The target is the phenylalanyl-tRNA synthetase alpha subunit from Flavobacterium.

Target sequence: MLIKDDYKQFSLTINSYEFQFSNFKEDLNWLNITIYAQDYENRWKSSGAFLNTFELVNLYNWFLALKNDSMLSSTRIDFLEHELSFSYKGNEQILIVNLDFNFHPNKDKYVYGVDEEYKINFDLKSLELESILSSLEKDLKKYPIR

Starting minibinder: MTDEELQRRAAAVGFLSLAVVLFERDGRPRVEFIAEDRNGRVIALEYELNSLDPDSDDFEEAFSLFLRQARRRRHQ

Backbone model:
């Protein structure tokens, strides 16, 4: 999926399942993902198995609620791995992409207790929510829960 | 992180048991995570920490890293 405005962008790409085959059902649903992030200060890219198929479904439903205006208050979606999360400030209609640890712009020099979750803000009204949802829907079809 | 949460997260990725040992080596805080899966395979990995505080961000990231490395090891 792609989230962008005139100066900033964030993309999430599903590369593959982490394991094509596994004797462990718990391992079948991890996804190898790549993020690309850019704002006026930083441009960076990072990859790893930091999202699963169940969480991808939850992310789709979270964005669907934003599009349908069913999210009237501030809310946050978190994942098992804390590298990625999303926040919505309902009073300001701001979507926030939260990036930490291996997804932080300072990932190679990260200092615990000093570096904090890195935030990229987007005005929800400027976003192509149908395009984001369409992209996530294609990813869900390509990488179903197994 | 509480012990209950650690056990829940380990179970969610297919480990039947988890032991957590916080200790010092050469004056440096460390943690060992020891997990057993349903096939009896034991995976033990050790990480350096900034403190012996299980509520710290580096402890949480060390645990997340352990779970990722442990699942990769059981595919080797």
């Amino acid at each position: 999926m792609l989230i962008k405005d005139d100066y900033k962008q964030f993309s999430l790409t599903i590369n593959s399942y982490e394991f094509q085959f596994s004797n462990f059902k718990e391992d079948l649903n991890w996804l190898n993902i790549t993020i690309y992030a850019q704002d006026y200060e930083n441009r960076w890219k990072s990859s790893g198995a930091f999202l699963n198929t169940f969480e991808l479904v939850n992310l789709y439903n979270w964005f669907l609620a934003l599009k349908n205006d069913s999210m009237l208050s501030s809310t946050r979606i978190d994942f098992l791995e804390h590298e990625l999360s999303f926040s919505y400030k309902g009073n300001e209609q701001i979507l926030i992409v939260n990036l930490d640890f291996n997804f932080h712009p300072n990932k190679d020099k990260y200092v615990y207790g000093v570096d904090e979750e890195y935030k990229i803000n987007f005005d929800l009204k400027s976003l192509e929510l149908e395009s984001i949802l369409s992209s996530l829907e294609k990813d869900l079809k390509k990488y179903p829960i197994r | 992180m509480t012990d209950e949460e650690l056990q829940r997260r380990a179970a969610a990725v297919g480990f039947l048991s988890l032991a957590v040992v916080l200790f010092e080596r050469d004056g440096r805080p460390r943690v060992e995570f020891i997990a057993e899966d349903r096939n009896g395979r034991v995976i033990a990995l050790e990480y350096e920490l900034n403190s012996l505080d299980p509520d710290s961000d580096d402890f949480e990231e060390a645990f997340s890293l352990f779970l990722r490395q442990a699942r990769r090891r059981r595919h080797q």

However plausible they look, all structures and binding effects here are computed rather than measured.

What does V13->I + R71->S + R72->E do to the starting binder? It brings a large predicted loss, and no reliable complex emerges. In the parent, R71 rests against target E18, F19 and W30 and hydrogen-bonds to the backbone of A49, and both arginines form salt bridges with E18. Serine is probably too short to stand in, and glutamate may repel E18, though the change at V13, on the rim of the interface, could also contribute.

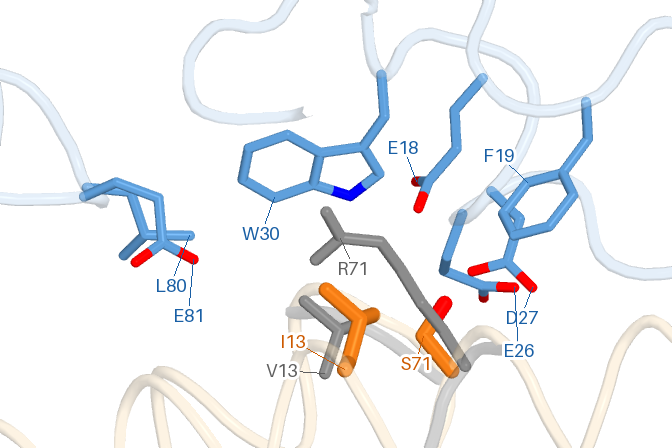
R71->S and V13->I are overlaid on the parent's pose, with old side chains in gray, new ones in orange and target E18, F19, E26, D27, W30, L80 and E81 in blue. Each close-up shows one of several predicted models, with close polar atoms joined by dashes; only those that persist from model to model count as bonds in the text.

How does R9->H + D37->M + E60->H fare? By the model, it is far less likely to bind, and its placement is uncertain. The parent's R9 grazes target L80, D37 lies against target F24, and E60 hydrogen-bonds to target H82. Losing the carboxylate beside H82 is one possible cause, but the three effects cannot be separated.

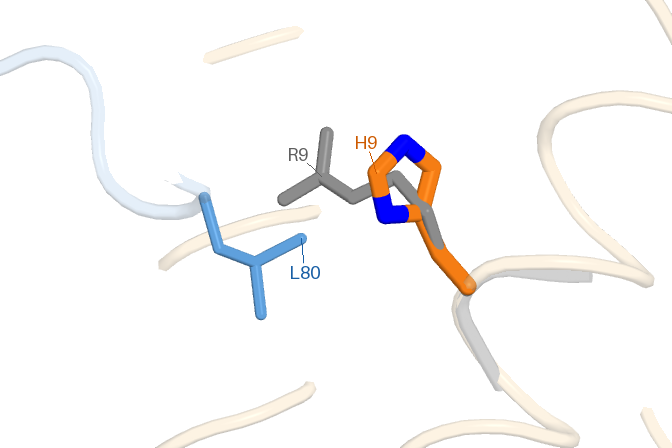
R9->H is superimposed on the parent's pose beside target L80.

What happens with A12->R + E60->T + R74->K? The predicted loss is large, with no dependable binding mode. Lysine keeps the charge of binder R74, which pairs with target D27, but lacks the flat guanidinium group that may suit target F24. Threonine may fall short of target H82, and arginine adds bulk where A12 only brushes target E26.

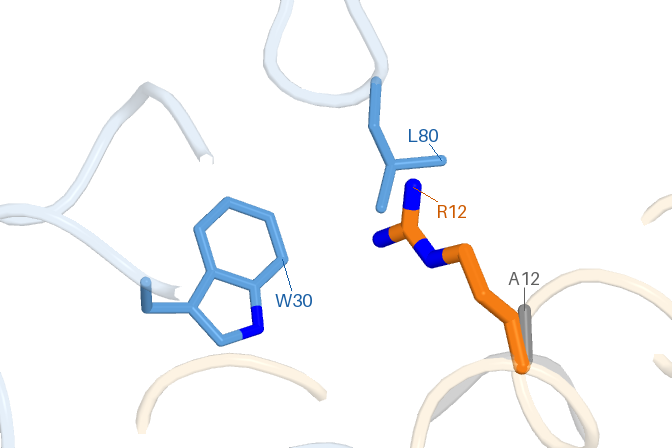
A12->R appears on the parent's pose with target W30 and L80.

Does L16->G + D58->E change the outlook? It gives a predicted gain and becomes the parent. Binder position 58, on the second helix, lies against target Y112 with either acid, while position 16, on the first strand, has no lasting contact before or after. Elsewhere, binder R38 gains contact with target F24 and a hydrogen bond to the backbone of N23. The binder may settle a little differently, but neither substitution can be credited alone.

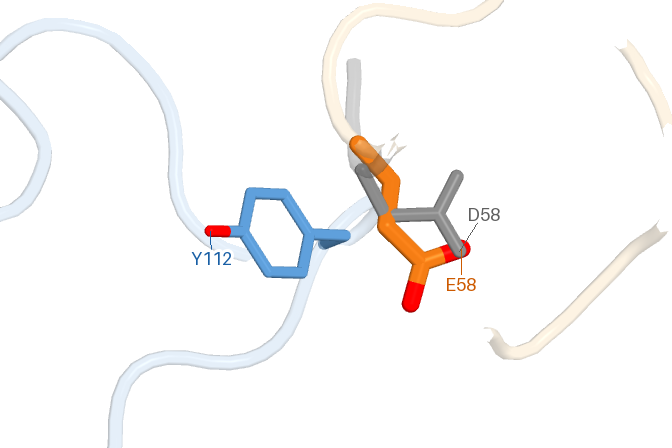
D58->E is shown next to target Y112.

What follows from N39->E + R74->E? Binding becomes much less likely, by the model, which cannot place the binder with confidence. The parent's R74 forms a salt bridge with target D27, and its loop residue N39 skims target F24. Adding two acids near a target helix that carries E26 and D27 probably turns attraction into repulsion.

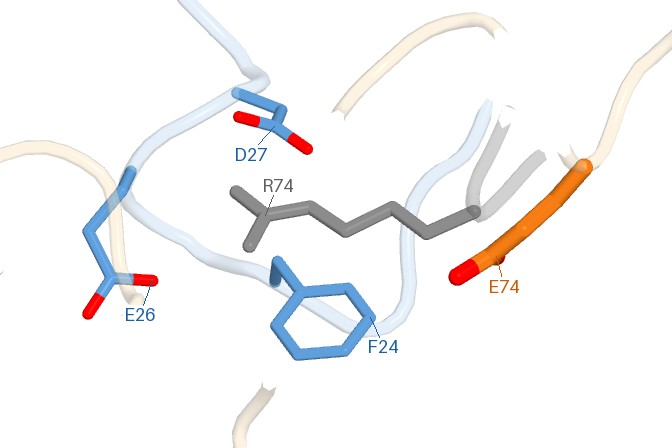
R74->E is overlaid on the parent's pose near target F24, E26 and D27.

Where does D57->R + L65->A lead? It leads to a predicted gain, and both substitutions are carried forward. Binder D57 simply rests on target F101. Arginine keeps that contact and adds a salt bridge with target D100 and hydrogen bonds to Y110 and the backbone of D115, although binder R38 loses its contact with target F24. A long, positive side chain suits this acidic region and is the likelier explanation, but position 65, which has no steady target contact, may act indirectly.

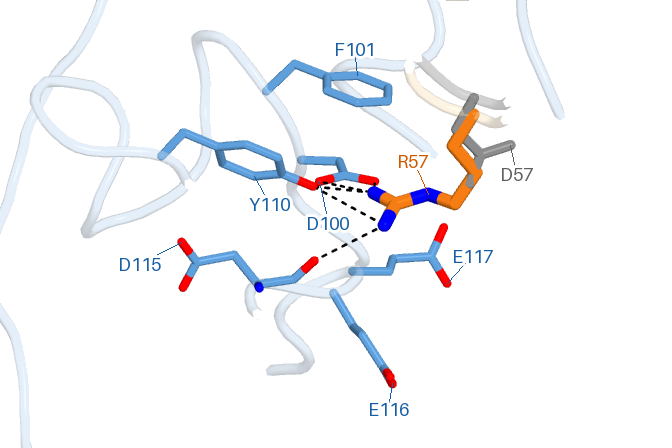
D57->R is shown among target D100, F101, Y110, D115, E116 and E117.

What is the effect of A12->Q + V13->D? The result is a large predicted loss, without a trustworthy pose. Both positions lie on the binder's first helix, where A12 grazes target E26 and V13 grazes E26, D27 and W30. Such light contacts do not explain so large a change.

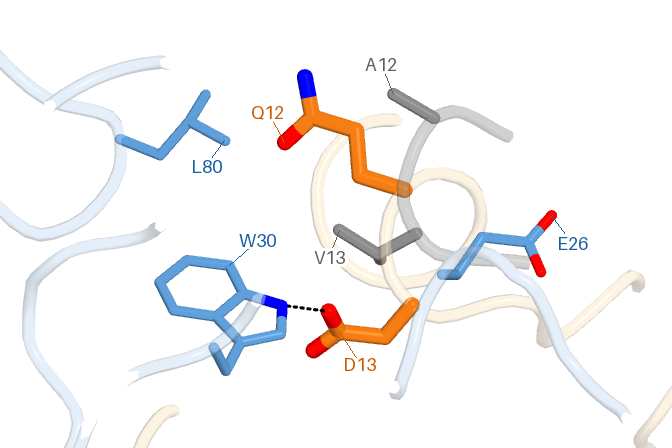
V13->D and A12->Q are shown with target E26, W30 and L80.

And what of A12->Q + V13->D + R30->F? This variant is also far less likely to bind than the parent, by the model, and has no settled position on the target. Binder R30, on the second strand, makes no lasting target contact in the parent, and an aromatic ring there does not make up for the other two substitutions.

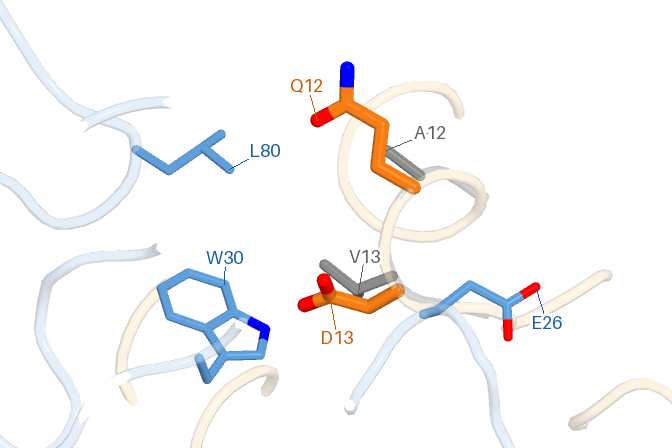
A12->Q and V13->D are superimposed on the parent's pose beside target E26, W30 and L80.

How does the binder respond to T2->D + V13->D? It suffers a large predicted loss and yields no reliable complex. Binder T2 sits in a loop with no steady hold on the target. Suspicion falls on V13->D, shared with the previous two trials, but it has not been tested alone.

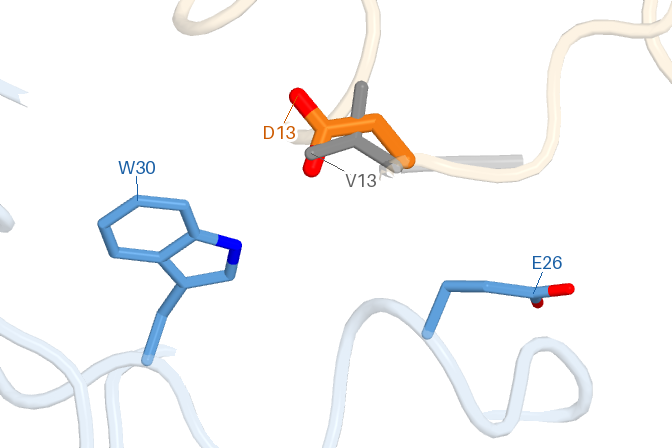
V13->D appears on the parent's pose with target E26 and W30.

What comes of R68->V + R74->Q? A large loss is predicted, and the docking becomes uncertain. In the parent, R68 lies against target F50 and pairs with E81, much as R74 does with target F24 and D27. Each arginine thus serves both an aromatic ring and an acid, and neither neutral replacement can form a salt bridge, which plausibly accounts for the result.

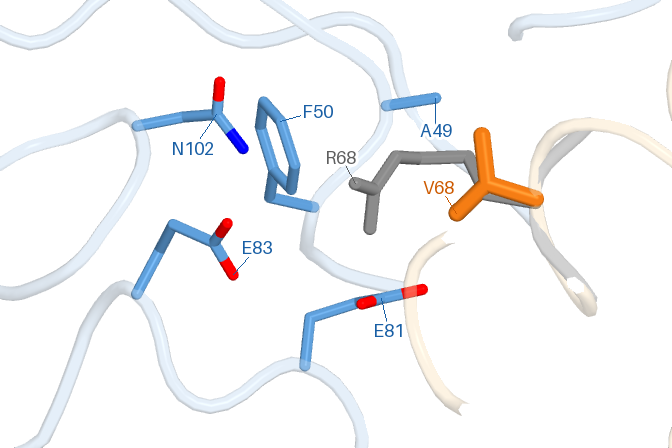
R68->V is overlaid on the parent's pose near target A49, F50, E81, E83 and N102.

How does A12->Q + V13->D + R73->A compare with the parent? It is more likely to bind, by the model, and becomes the new parent. Binder Q12 brushes target L80 as well as E26, and D13 keeps the faint contacts of valine. Binder R9 now leans on target L80, while R71 gives up its salt bridge to target E18 and its hydrogen bond to A49.

Since A12->Q + V13->D alone gives a large predicted loss from the same parent, R73->A makes the difference in this setting. The contacts do not say why, as position 73 has no steady target partner either way. An effect on the binder's own fold or helix packing is possible.

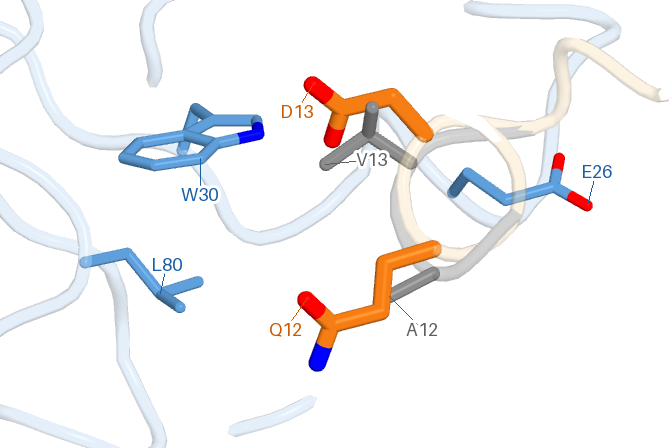
V13->D and A12->Q are drawn beside target E26, W30 and L80.

What does S64->N + H75->N bring? Predicted binding is essentially unchanged, so the parent stays. Where S64 only skims target E81, N64 presses against it and hydrogen-bonds to the backbone of L80. Binder N75 packs less extensively than histidine but keeps the contact with target F19 and the hydrogen bonds to S22 and D27. Elsewhere, binder E60 regains target H82, but E61 comes near the like charge of target E81, R71 loses its salt bridge to that residue, and R72 leaves target F19. These shifts appear to cancel.

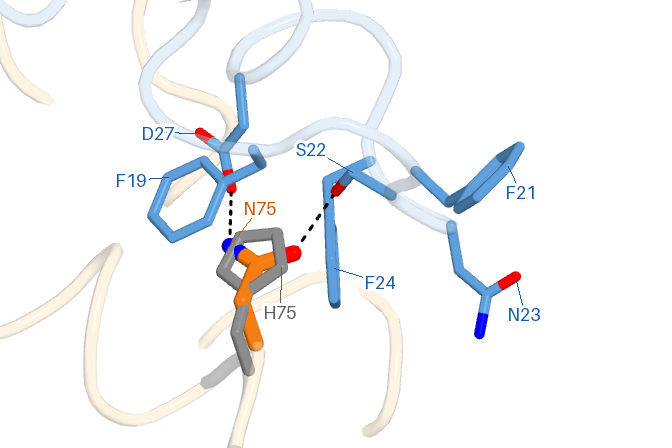
H75->N is shown with target F19, F21, S22, N23, F24 and D27.

How does N50->T + E58->D + H75->L turn out? It produces a large predicted loss. Binder positions 50 and 58 keep their contacts with target Y112, and R57 gains one with target E116. Leucine at 75 still meets target F19 and S22, but it loses contact with D27 and cannot make histidine's hydrogen bonds. Asparagine keeps those bonds in the previous trial, which suggests they matter, although shortening E58 or changing N50 may share the blame.

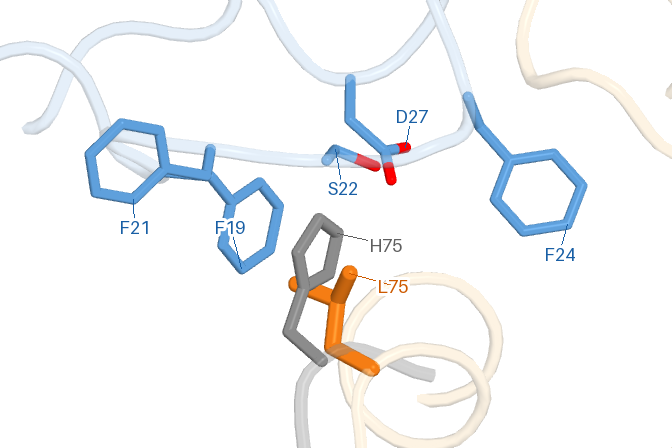
H75->L is shown with target F19, F21, S22, F24 and D27.

What if the substitutions are E58->D + R74->A? The model finds binding far less likely and offers no convincing pose. Aspartate at binder position 58 reaches target Y112 in other designs, whereas alanine cannot pair with target D27 and offers little surface to F24. The missing arginine is therefore the stronger suspect.

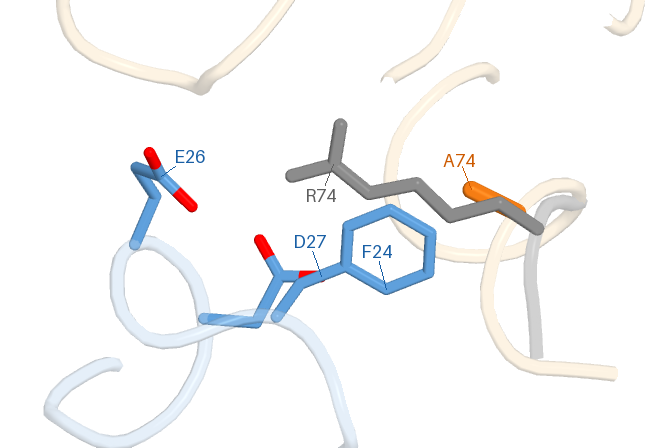
R74->A is superimposed on the parent's pose near target F24, E26 and D27.

What does the model make of R71->H + R74->N? It predicts a large loss, leaving the binder's position unresolved. In this parent, R71 lies against target F19 and W30 and pairs with E81, while R74 engages target F24 and D27. Shorter, largely uncharged side chains probably give up both reach and salt bridges.

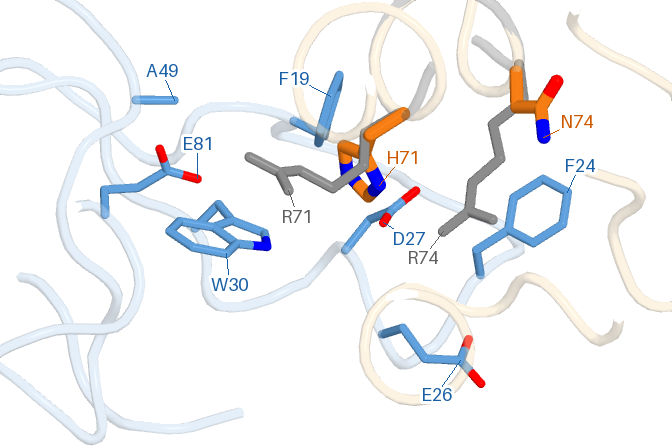
R71->H and R74->N appear on the parent's pose with target F19, F24, E26, D27, W30, A49 and E81.

How does Q12->I + N39->M + R68->Y perform? It is much less likely to bind, by the model, with no dependable pose, and the parent is kept. Tyrosine could in principle lie against target F50, but it cannot replace the salt bridge from binder R68 to target E81. The two hydrophobic substitutions at the rim may also contribute.

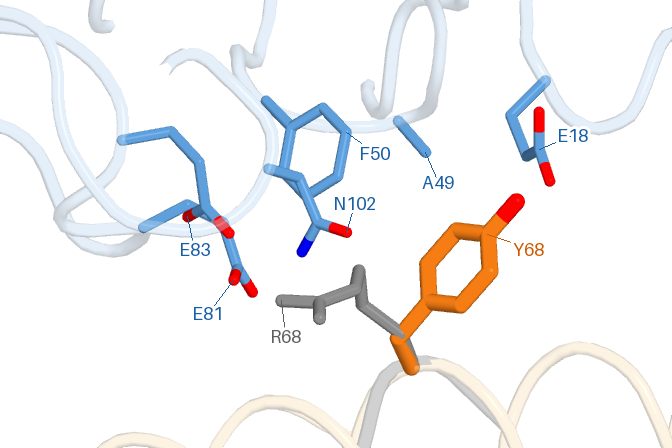
R68->Y is overlaid on the parent's pose near target E18, A49, F50, E81, E83 and N102.

The best design overall carries A12->Q + V13->D + L16->G + D57->R + D58->E + L65->A + R73->A. It shows a large predicted gain over the start and has a confidently modelled interface.

Final sequence: MTDEELQRRAAQDGFGSLAVVLFERDGRPRVEFIAEDRNGRVIALEYELNSLDPDSREFEEAFSAFLRQARRARHQ

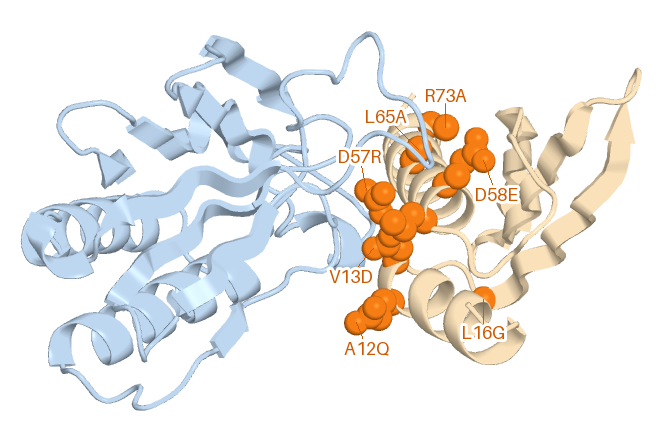
The whole final complex is shown with the target in pale blue, the binder in pale orange and the side chains that differ from the start as orange spheres.

Against this target, the predictions favor a helix that presents long, positive side chains to patches where acids adjoin aromatic rings. Binder R57 serves target D100, E116, F101 and Y110; R68 serves E81 and F50; R71 serves E81, F19 and W30; R72 serves E18 and F19; and R74 serves D27 and F24. At binder position 75, they favor a polar side chain, such as histidine or perhaps asparagine, that can hydrogen-bond to target S22 and D27. Support comes from binder R38 pairing with target E26, D37 and R38 lying on target F24, E58 on target Y112, E61 at target F101 and N102, and R9 on target L80.

The predictions argue against replacing binder R68, R71 or R74, even with lysine at 74, against acids at 72 or 74, and against a purely hydrophobic residue at 75, though each of these lessons comes from substitutions made in combination. They also favor attention to positions away from the interface, since a substitution such as R73->A can decide whether changes elsewhere end in a predicted gain or a loss.